The starting design is a 124-residue nanobody (VHH) modelled against an Lrp/AsnC family transcriptional regulator from Actinomycetes, or possibly one domain of it. Its CDR3 runs alongside a target strand and pairs with it backbone to backbone, while CDR2 rests on a neighbouring helical surface. All structures and binding outcomes here are computed, and none has been measured.

Starting design: QVQLQESGGGLVQAGGSLRLSCAASGRTDSINSVGWFRQAPGKEREFVATVIWNSGRTVYADFVKGRFTLSRDNAKNMVYLQMNSLKPEDTAVYYCGAVEGNRIIIRRPYLDYWGQGTQVTVSS

Target: MIRRFTAELDLTALGRPVQALVAVHVYPPSRAVLQPFRDWVHTVPEVMGIFITTGSDDFLLHVAVSSTDELYSFVADRLTRHKEVMEVRTHIIYEHLTRRAIEATRPVTPPRNSGPS

Structure prediction before any mutation:
């Protein structure tokens, strides 16, 4: 099943060579608090992706910026404006490898081509 | 291990100033952020300010409203909290705290290291 086609962007060529996963702990972890934070993060241009996870952190943000100074500016100046943000962990991405071909756990059934012609 | 030692507390009249110091020793290369919290009698320990060690960027609690300034001296492994325009409600024990690794203190009072605290008393 293919849901859509997309392009992979060269973040370095776009002036965003520094990438990080920013883990954000939010309190209280209620829908009334989590939903507005999620909606706000979705509007942030430095955020390439958002993972809402189980465990000790509520959000894992894929951030791409021009420098490590810009990364810490994002944490100190943008994230902290949200009173619900209690703690942040930063994971600088040294290398990101993805699989170009993804195998199904069972064969994908192709559409039937024996219909009326 | 990291050890933290606060100093500079005392008695001051409302409107006055104090400068708190936090000296870090031991494995200080593991520190990622340092912050100040305070605890008044019968209250929970509350966030005052933090600095991200490598960048020097600071975050302040809303109640600070420009009255307090956090600074660091990397050469001496020192963090300072300059407190101006002090009010009686600022009376509390002030604690220096630190986290290591990739953690950054924002508002959560569960830290890797704490100092013993220094008393600040502001008389009306």

Residues are numbered sequentially along each chain, without an antibody numbering scheme. The binder's Asn102 to Arg108 follow the target strand from His91 back to Met86, with Arg107 reaching the adjoining target loop. The binder's Ile52, Ser55, Arg57 and Val59 cover the target helix around Tyr72 and Ala76. Each variant is made from, and compared with, the best design so far, called the working design.

Swapping Ile52 to Leu in CDR2 reduces predicted binding. Both isomers lie against the target's Tyr72, so the local contact does not explain the result. In CDR3, however, the binder's Arg108 loses its backbone hydrogen bond to the target's Met86, and Ile106 leaves the target's Val85.

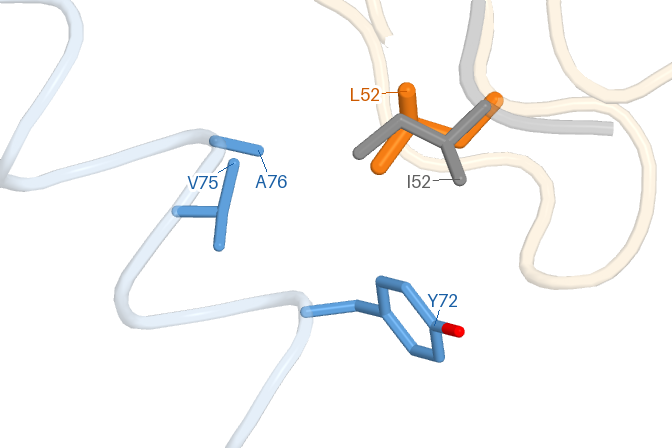
Ile52 to Leu beside Tyr72, Val75 and Ala76, with the old side chain gray, the new one orange and target residues blue. The close-ups each come from a single predicted structure, whose polar contacts are dashed; the text follows the consensus of the predictions, so the two can differ.

The CDR3 variant Arg103 to Tyr scores below the working design. Tyrosine keeps the packing on the target's Arg89 but, being uncharged, cannot keep the salt bridge to Glu87. The binder's Ile106 and Arg108 also lose backbone bonds to the target's Met86, suggesting that the charge pair helps hold the loop against the strand.

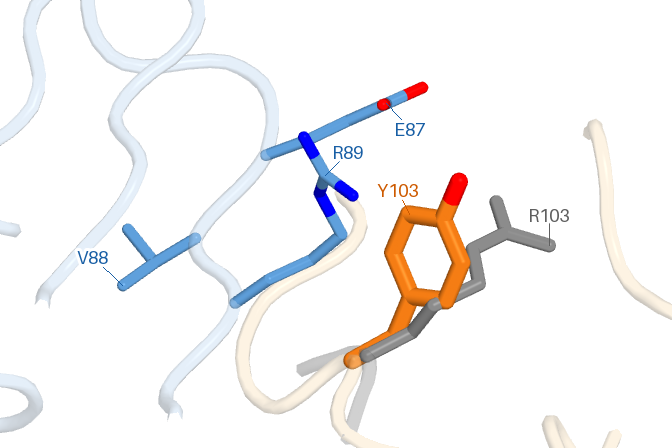
Arg103 to Tyr with the target's Glu87, Val88 and Arg89.

With Val59 to Asn in CDR2, the binder is predicted to bind more weakly. Valine sits on the target's Ala76 and Thr80. Asparagine gives up Thr80, touches Tyr72 and hydrogen-bonds to Asp77, and the pose shifts, loosening the binder's Ser55 and Arg57 from the helix. A small nonpolar group seems to suit this patch better.

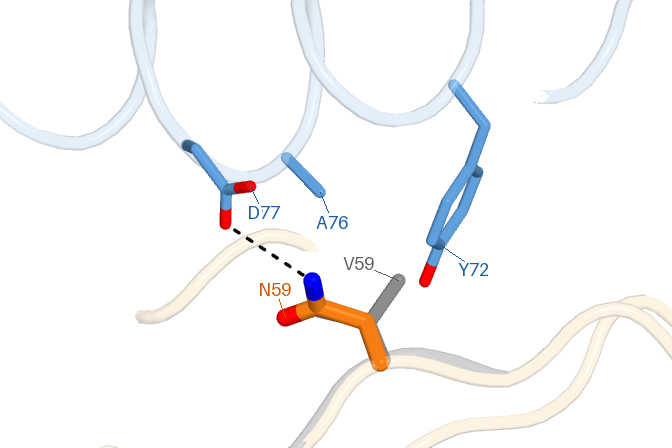
Val59 to Asn near the target's Tyr72, Ala76 and Asp77, with the old binder laid onto the new pose.

Thr58 to Ile in CDR2, combined with Ile106 to Phe in CDR3, is inferior by the score. Position 58 goes from grazing the target's Ala76 to having no stable contact. Phe106 reaches the target's Val75 and Val88 but stops packing on Met86 and Glu87, and the binder's Ile104 comes off Val88. The ring may crowd its neighbours, although neither swap is tested alone.

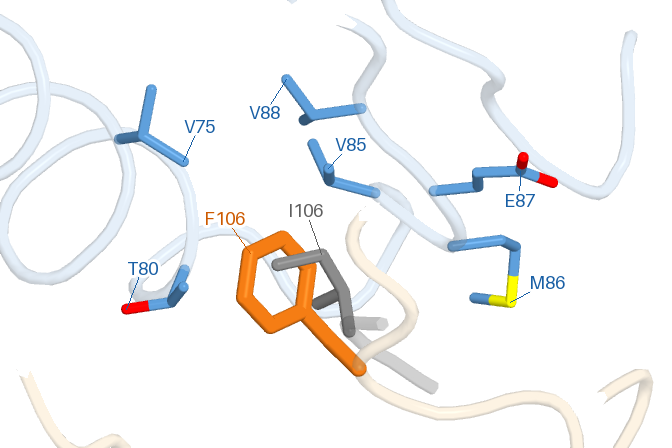
Ile106 to Phe among the target's Val75, Thr80 and Val85 to Val88.

Changing Arg107 to Thr in CDR3 greatly reduces predicted binding. Arginine hydrogen-bonds to the target backbone at Thr80, His82 and Val85 and lies against Lys83 and Met86. Its guanidinium group is well suited to the free carbonyls where a helix ends. Threonine is probably too short to substitute, and the variant cannot be placed reliably on the target.

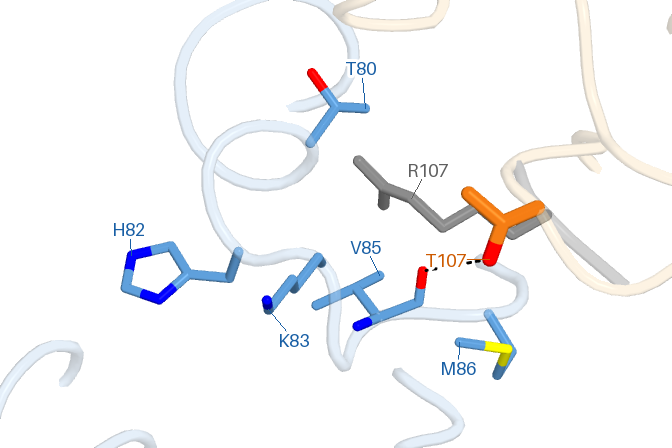
Arg107 to Thr with the target's Thr80, His82, Lys83, Val85 and Met86.

The CDR3 pair Asn102 to Thr and Arg107 to Met scores below the working design. Its placement is uncertain, so new contacts cannot be read. The swaps remove the amide that bonds to the target's Thr90 and His91 and the guanidinium that bonds to the target loop. Methionine has length but no side-chain hydrogen-bond donor, though either swap could be responsible.

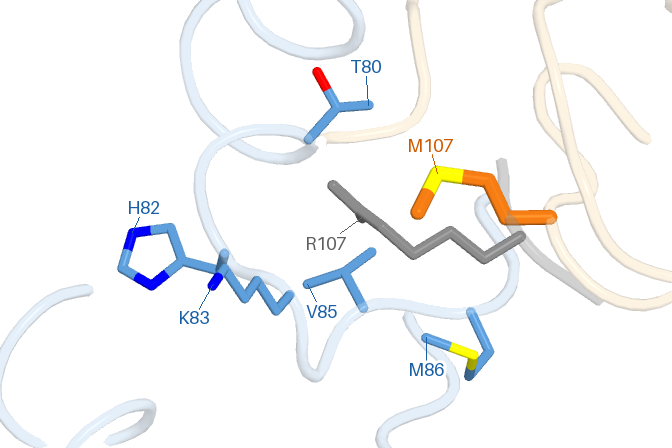
Arg107 to Met beside the target's Thr80, His82, Lys83, Val85 and Met86.

Asn102 to Arg is predicted to weaken binding. The backbone pairing with the target's Thr90 survives, but the side-chain hydrogen bonds to Thr90 and His91 and the packing on Arg89 give way to simple contact with His91. The short amide apparently fits this end of the strand better than a long cation.

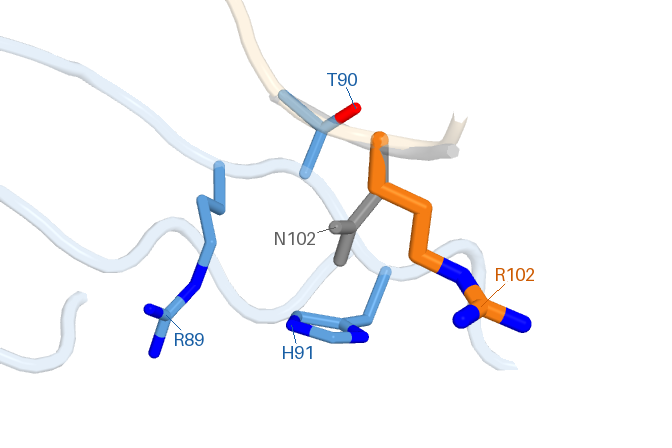
Asn102 to Arg with the target's Arg89, Thr90 and His91.

Arg107 to Val scores far below the working design. As with threonine, no dependable binding geometry emerges. Short, nonpolar valine cannot donate side-chain hydrogen bonds to the target backbone at Thr80, His82 and Val85, which supports the inference that these bonds anchor CDR3.

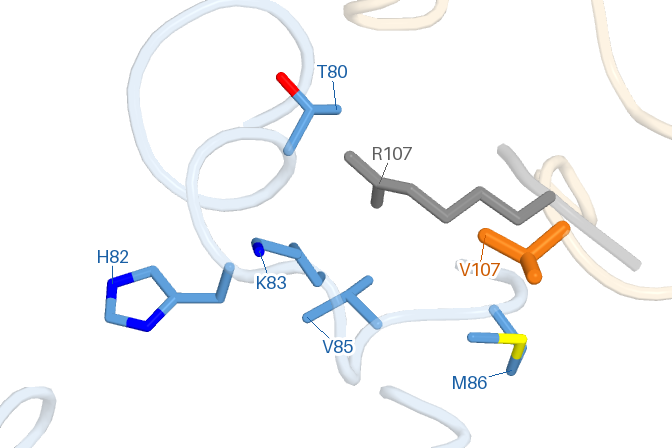
Arg107 to Val near the target's Thr80, His82, Lys83, Val85 and Met86, with the variant laid onto the earlier design's pose.

Asp29 to Phe in CDR1, together with Leu111 to Tyr in CDR3, is far inferior by the score. Neither original residue holds a lasting contact with the target, yet the modelled complex becomes unreliable. The contacts offer no explanation, though an effect on the binder's own loop shape is possible.

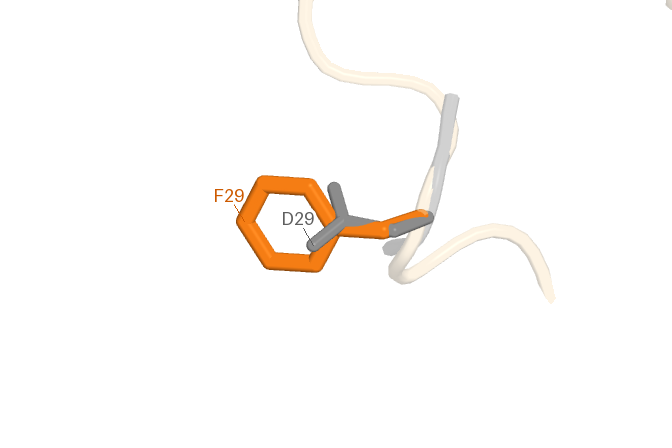
Asp29 to Phe, with the variant laid onto the earlier design's pose and no target residue near enough to draw.

Asn32 to Ser in CDR1, with Arg57 to Lys in CDR2, improves predicted binding. Position 32 stays clear of the target. Arg57 forms salt bridges with the target's Asp69 and Asp77 and covers Tyr72, Ser73 and Ala76, whereas Lys57 keeps only Ala76 in this model. Meanwhile, the binder's Ile105 settles on the target's Thr80 and Val88, and Arg108 bonds to His25, although some other CDR3 packing is lost. This reseating may account for the gain, which cannot be assigned to either swap. Both enter the working design.

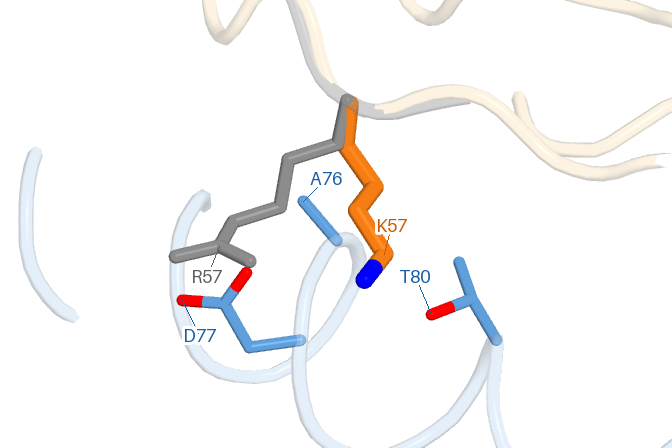
Arg57 to Lys near the target's Ala76, Asp77 and Thr80, with the old binder laid onto the new pose.

Shortening Ile104 to Val in CDR3 is predicted to tighten binding. Isoleucine leans on the target helix at Tyr72 and Val75, while valine lies on the strand at Val88 and Thr90 and keeps the backbone bond to Val88. The smaller branched side chain may let the strands sit together more comfortably, even though the binder's Arg108 loses its salt bridge to the target's Glu87. Val104 is carried forward.

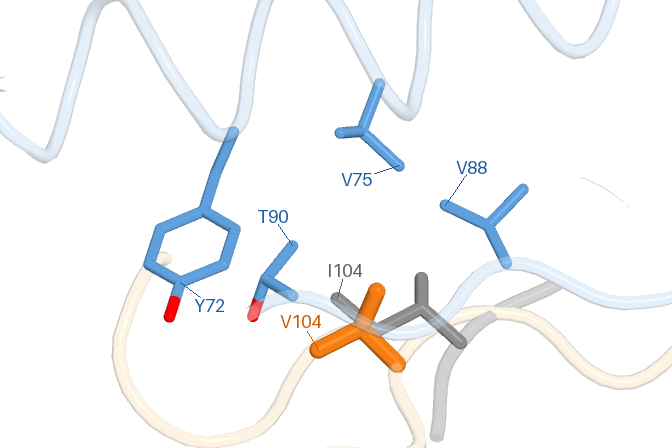
Ile104 to Val among the target's Tyr72, Val75, Val88 and Thr90.

Ser55 to Val in CDR2, paired with Arg107 to Tyr, scores far below the working design. Position 55 still touches the target's Tyr72. Tyr107 retains only packing on the target's Thr80, losing all of arginine's hydrogen bonds, and the binder's Ile105 lifts off Thr80 and Val88. Given the earlier single swaps, position 107 is the likelier cause, but the pair is not separated.

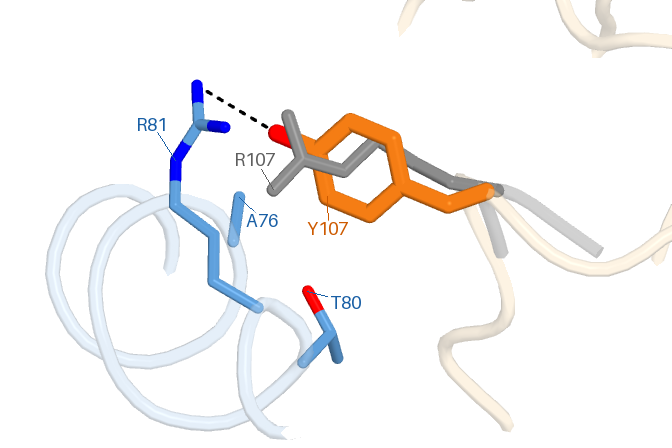
Arg107 to Tyr near the target's Ala76, Thr80 and Arg81, with the old binder laid onto the new pose.

Ile105 to Phe in CDR3 is superior by the score. Both residues pack on the target's Thr80 and Val88 and make a backbone bond with Val88. The partners are the same, so the gain may come from the larger ring filling the hydrophobic groove between helix and strand more completely. Phe105 joins the working design.

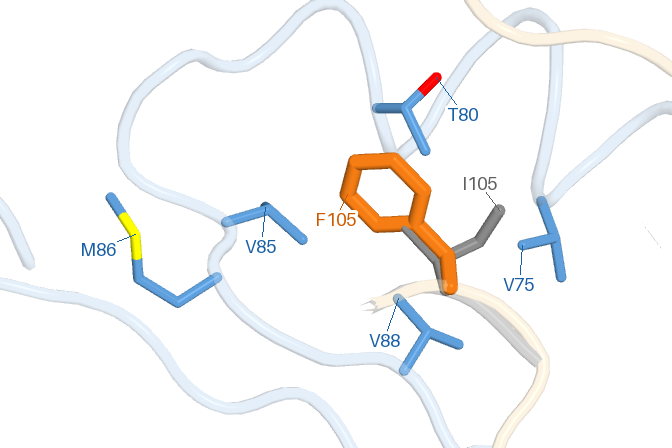
Ile105 to Phe among the target's Val75, Thr80, Val85, Met86 and Val88.

Replacing Arg108 with Gly in CDR3 sharply reduces predicted binding. Arginine now lies across the target's Tyr27 and Met86, and glycine offers only a backbone bond to Met86. The binder's Lys57, which in the current working design reaches the target's Asp69, Tyr72 and Ser73, loses those contacts too. Lost side-chain packing and a more flexible loop could both contribute.

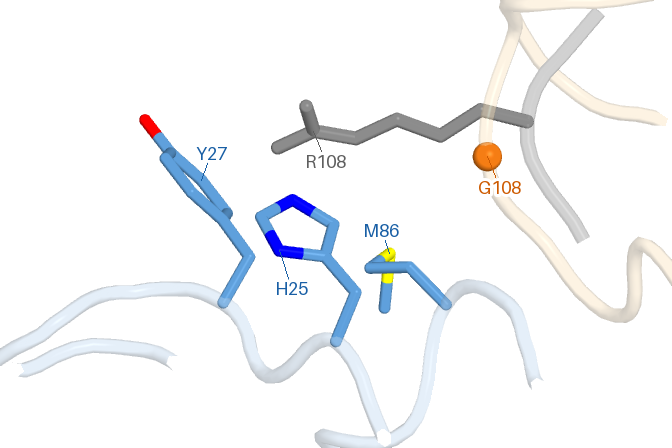
Arg108 to Gly with the target's His25, Tyr27 and Met86.

Phe105 to Lys is predicted to bind much more weakly. The ring that packs on the target's Thr80 and Val88 is gone, and the binder's position on the target becomes uncertain. Burying a charge in this largely nonpolar groove is probably costly, consistent with isoleucine and phenylalanine both being accommodated there.

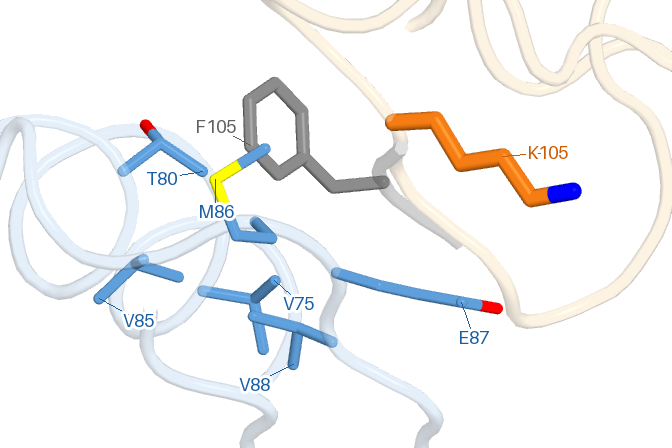
Phe105 to Lys among the target's Val75, Thr80 and Val85 to Val88.

Asn54 to Ile in CDR2, with Ile106 to Lys, is inferior by the score. Ile54 packs on the target's Tyr72, which asparagine only brushes. Lys106 rests on the target's Glu87 as isoleucine does, without forming a salt bridge. No contact is lost, so the contacts leave the decline unexplained, and it cannot be pinned on either swap.

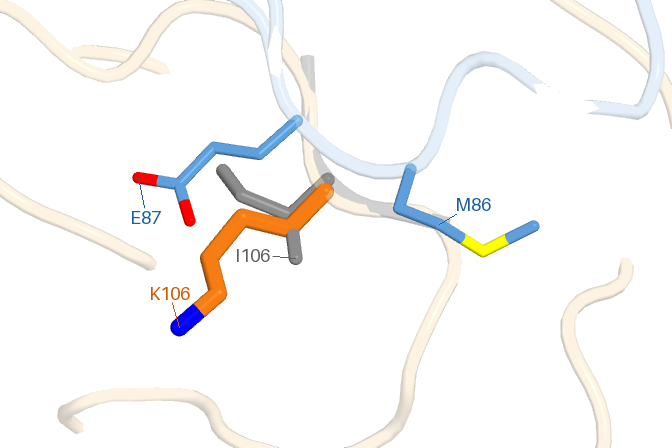
Ile106 to Lys beside the target's Met86 and Glu87.

Asp29 to Phe on its own leaves predicted binding essentially unchanged, and the working design keeps Asp29. Neither residue engages the target steadily. This points to Leu111 to Tyr, or the combination, as the source of the earlier loss, although the working design has changed since then.

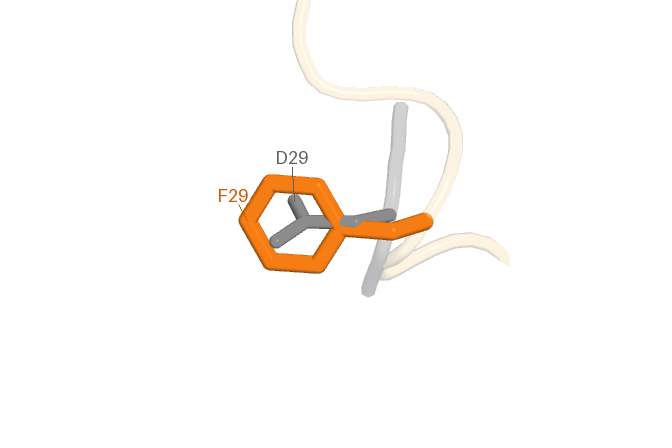
Asp29 to Phe, with no target residue close enough to be drawn.

Val104 to Pro scores below the working design. Proline keeps the packing on the target's Val88 and Thr90 and adds Tyr72 and Arg89, but the backbone hydrogen bond to Val88 disappears. Proline has no amide hydrogen to donate, and the extra packing does not appear to make up for the interrupted strand pairing.

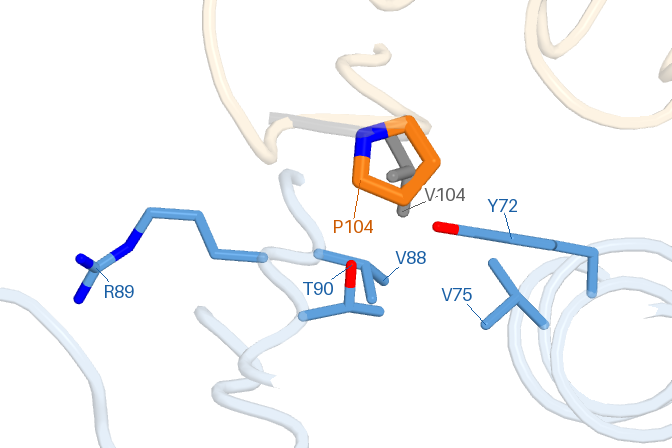
Val104 to Pro among the target's Tyr72, Val75, Val88, Arg89 and Thr90.

The best design overall carries Asn32 to Ser, Arg57 to Lys, Ile104 to Val and Ile105 to Phe. It scores far above the starting design, and its interface is predicted with confidence.

Final design: QVQLQESGGGLVQAGGSLRLSCAASGRTDSISSVGWFRQAPGKEREFVATVIWNSGKTVYADFVKGRFTLSRDNAKNMVYLQMNSLKPEDTAVYYCGAVEGNRVFIRRPYLDYWGQGTQVTVSS

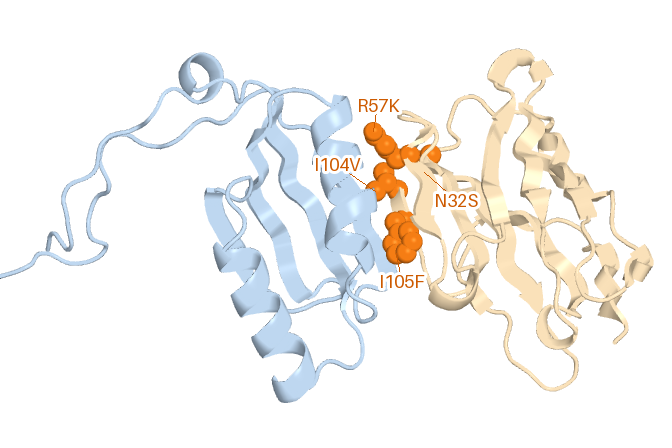
The whole final complex, with the target pale blue, the binder pale orange and side chains that differ from the start as orange spheres.

For this target, the predictions favor a CDR3 that pairs with the strand at the target's Met86, Val88 and Thr90. Along that loop, they favor an amide at binder position 102 for the target's Thr90 and His91, and a positive charge at 103 for Glu87. Position 104 is best served by a small branched hydrophobe, and 105 by a larger aromatic one against the target's Thr80 and Val88. Arginine at 107 appears to anchor the loop to the target backbone at Thr80, His82 and Val85, and every variant lacking it scores lower. Arginine at 108 supplies a long side chain to cover the target's Tyr27 and Met86.

On the helix, the predictions favor the binder's Ile52 against the target's Tyr72 and Val59 against Ala76 and Thr80. The final model also pairs the binder's Lys57 with the target's Asp69, and framework Asp62 with the target's Lys83, though neither pair is tested in isolation. The changes to avoid are a polar residue at 59, loss of the charge at 103, proline at 104, a charge at 105, any of the tested replacements at 107, and glycine at 108.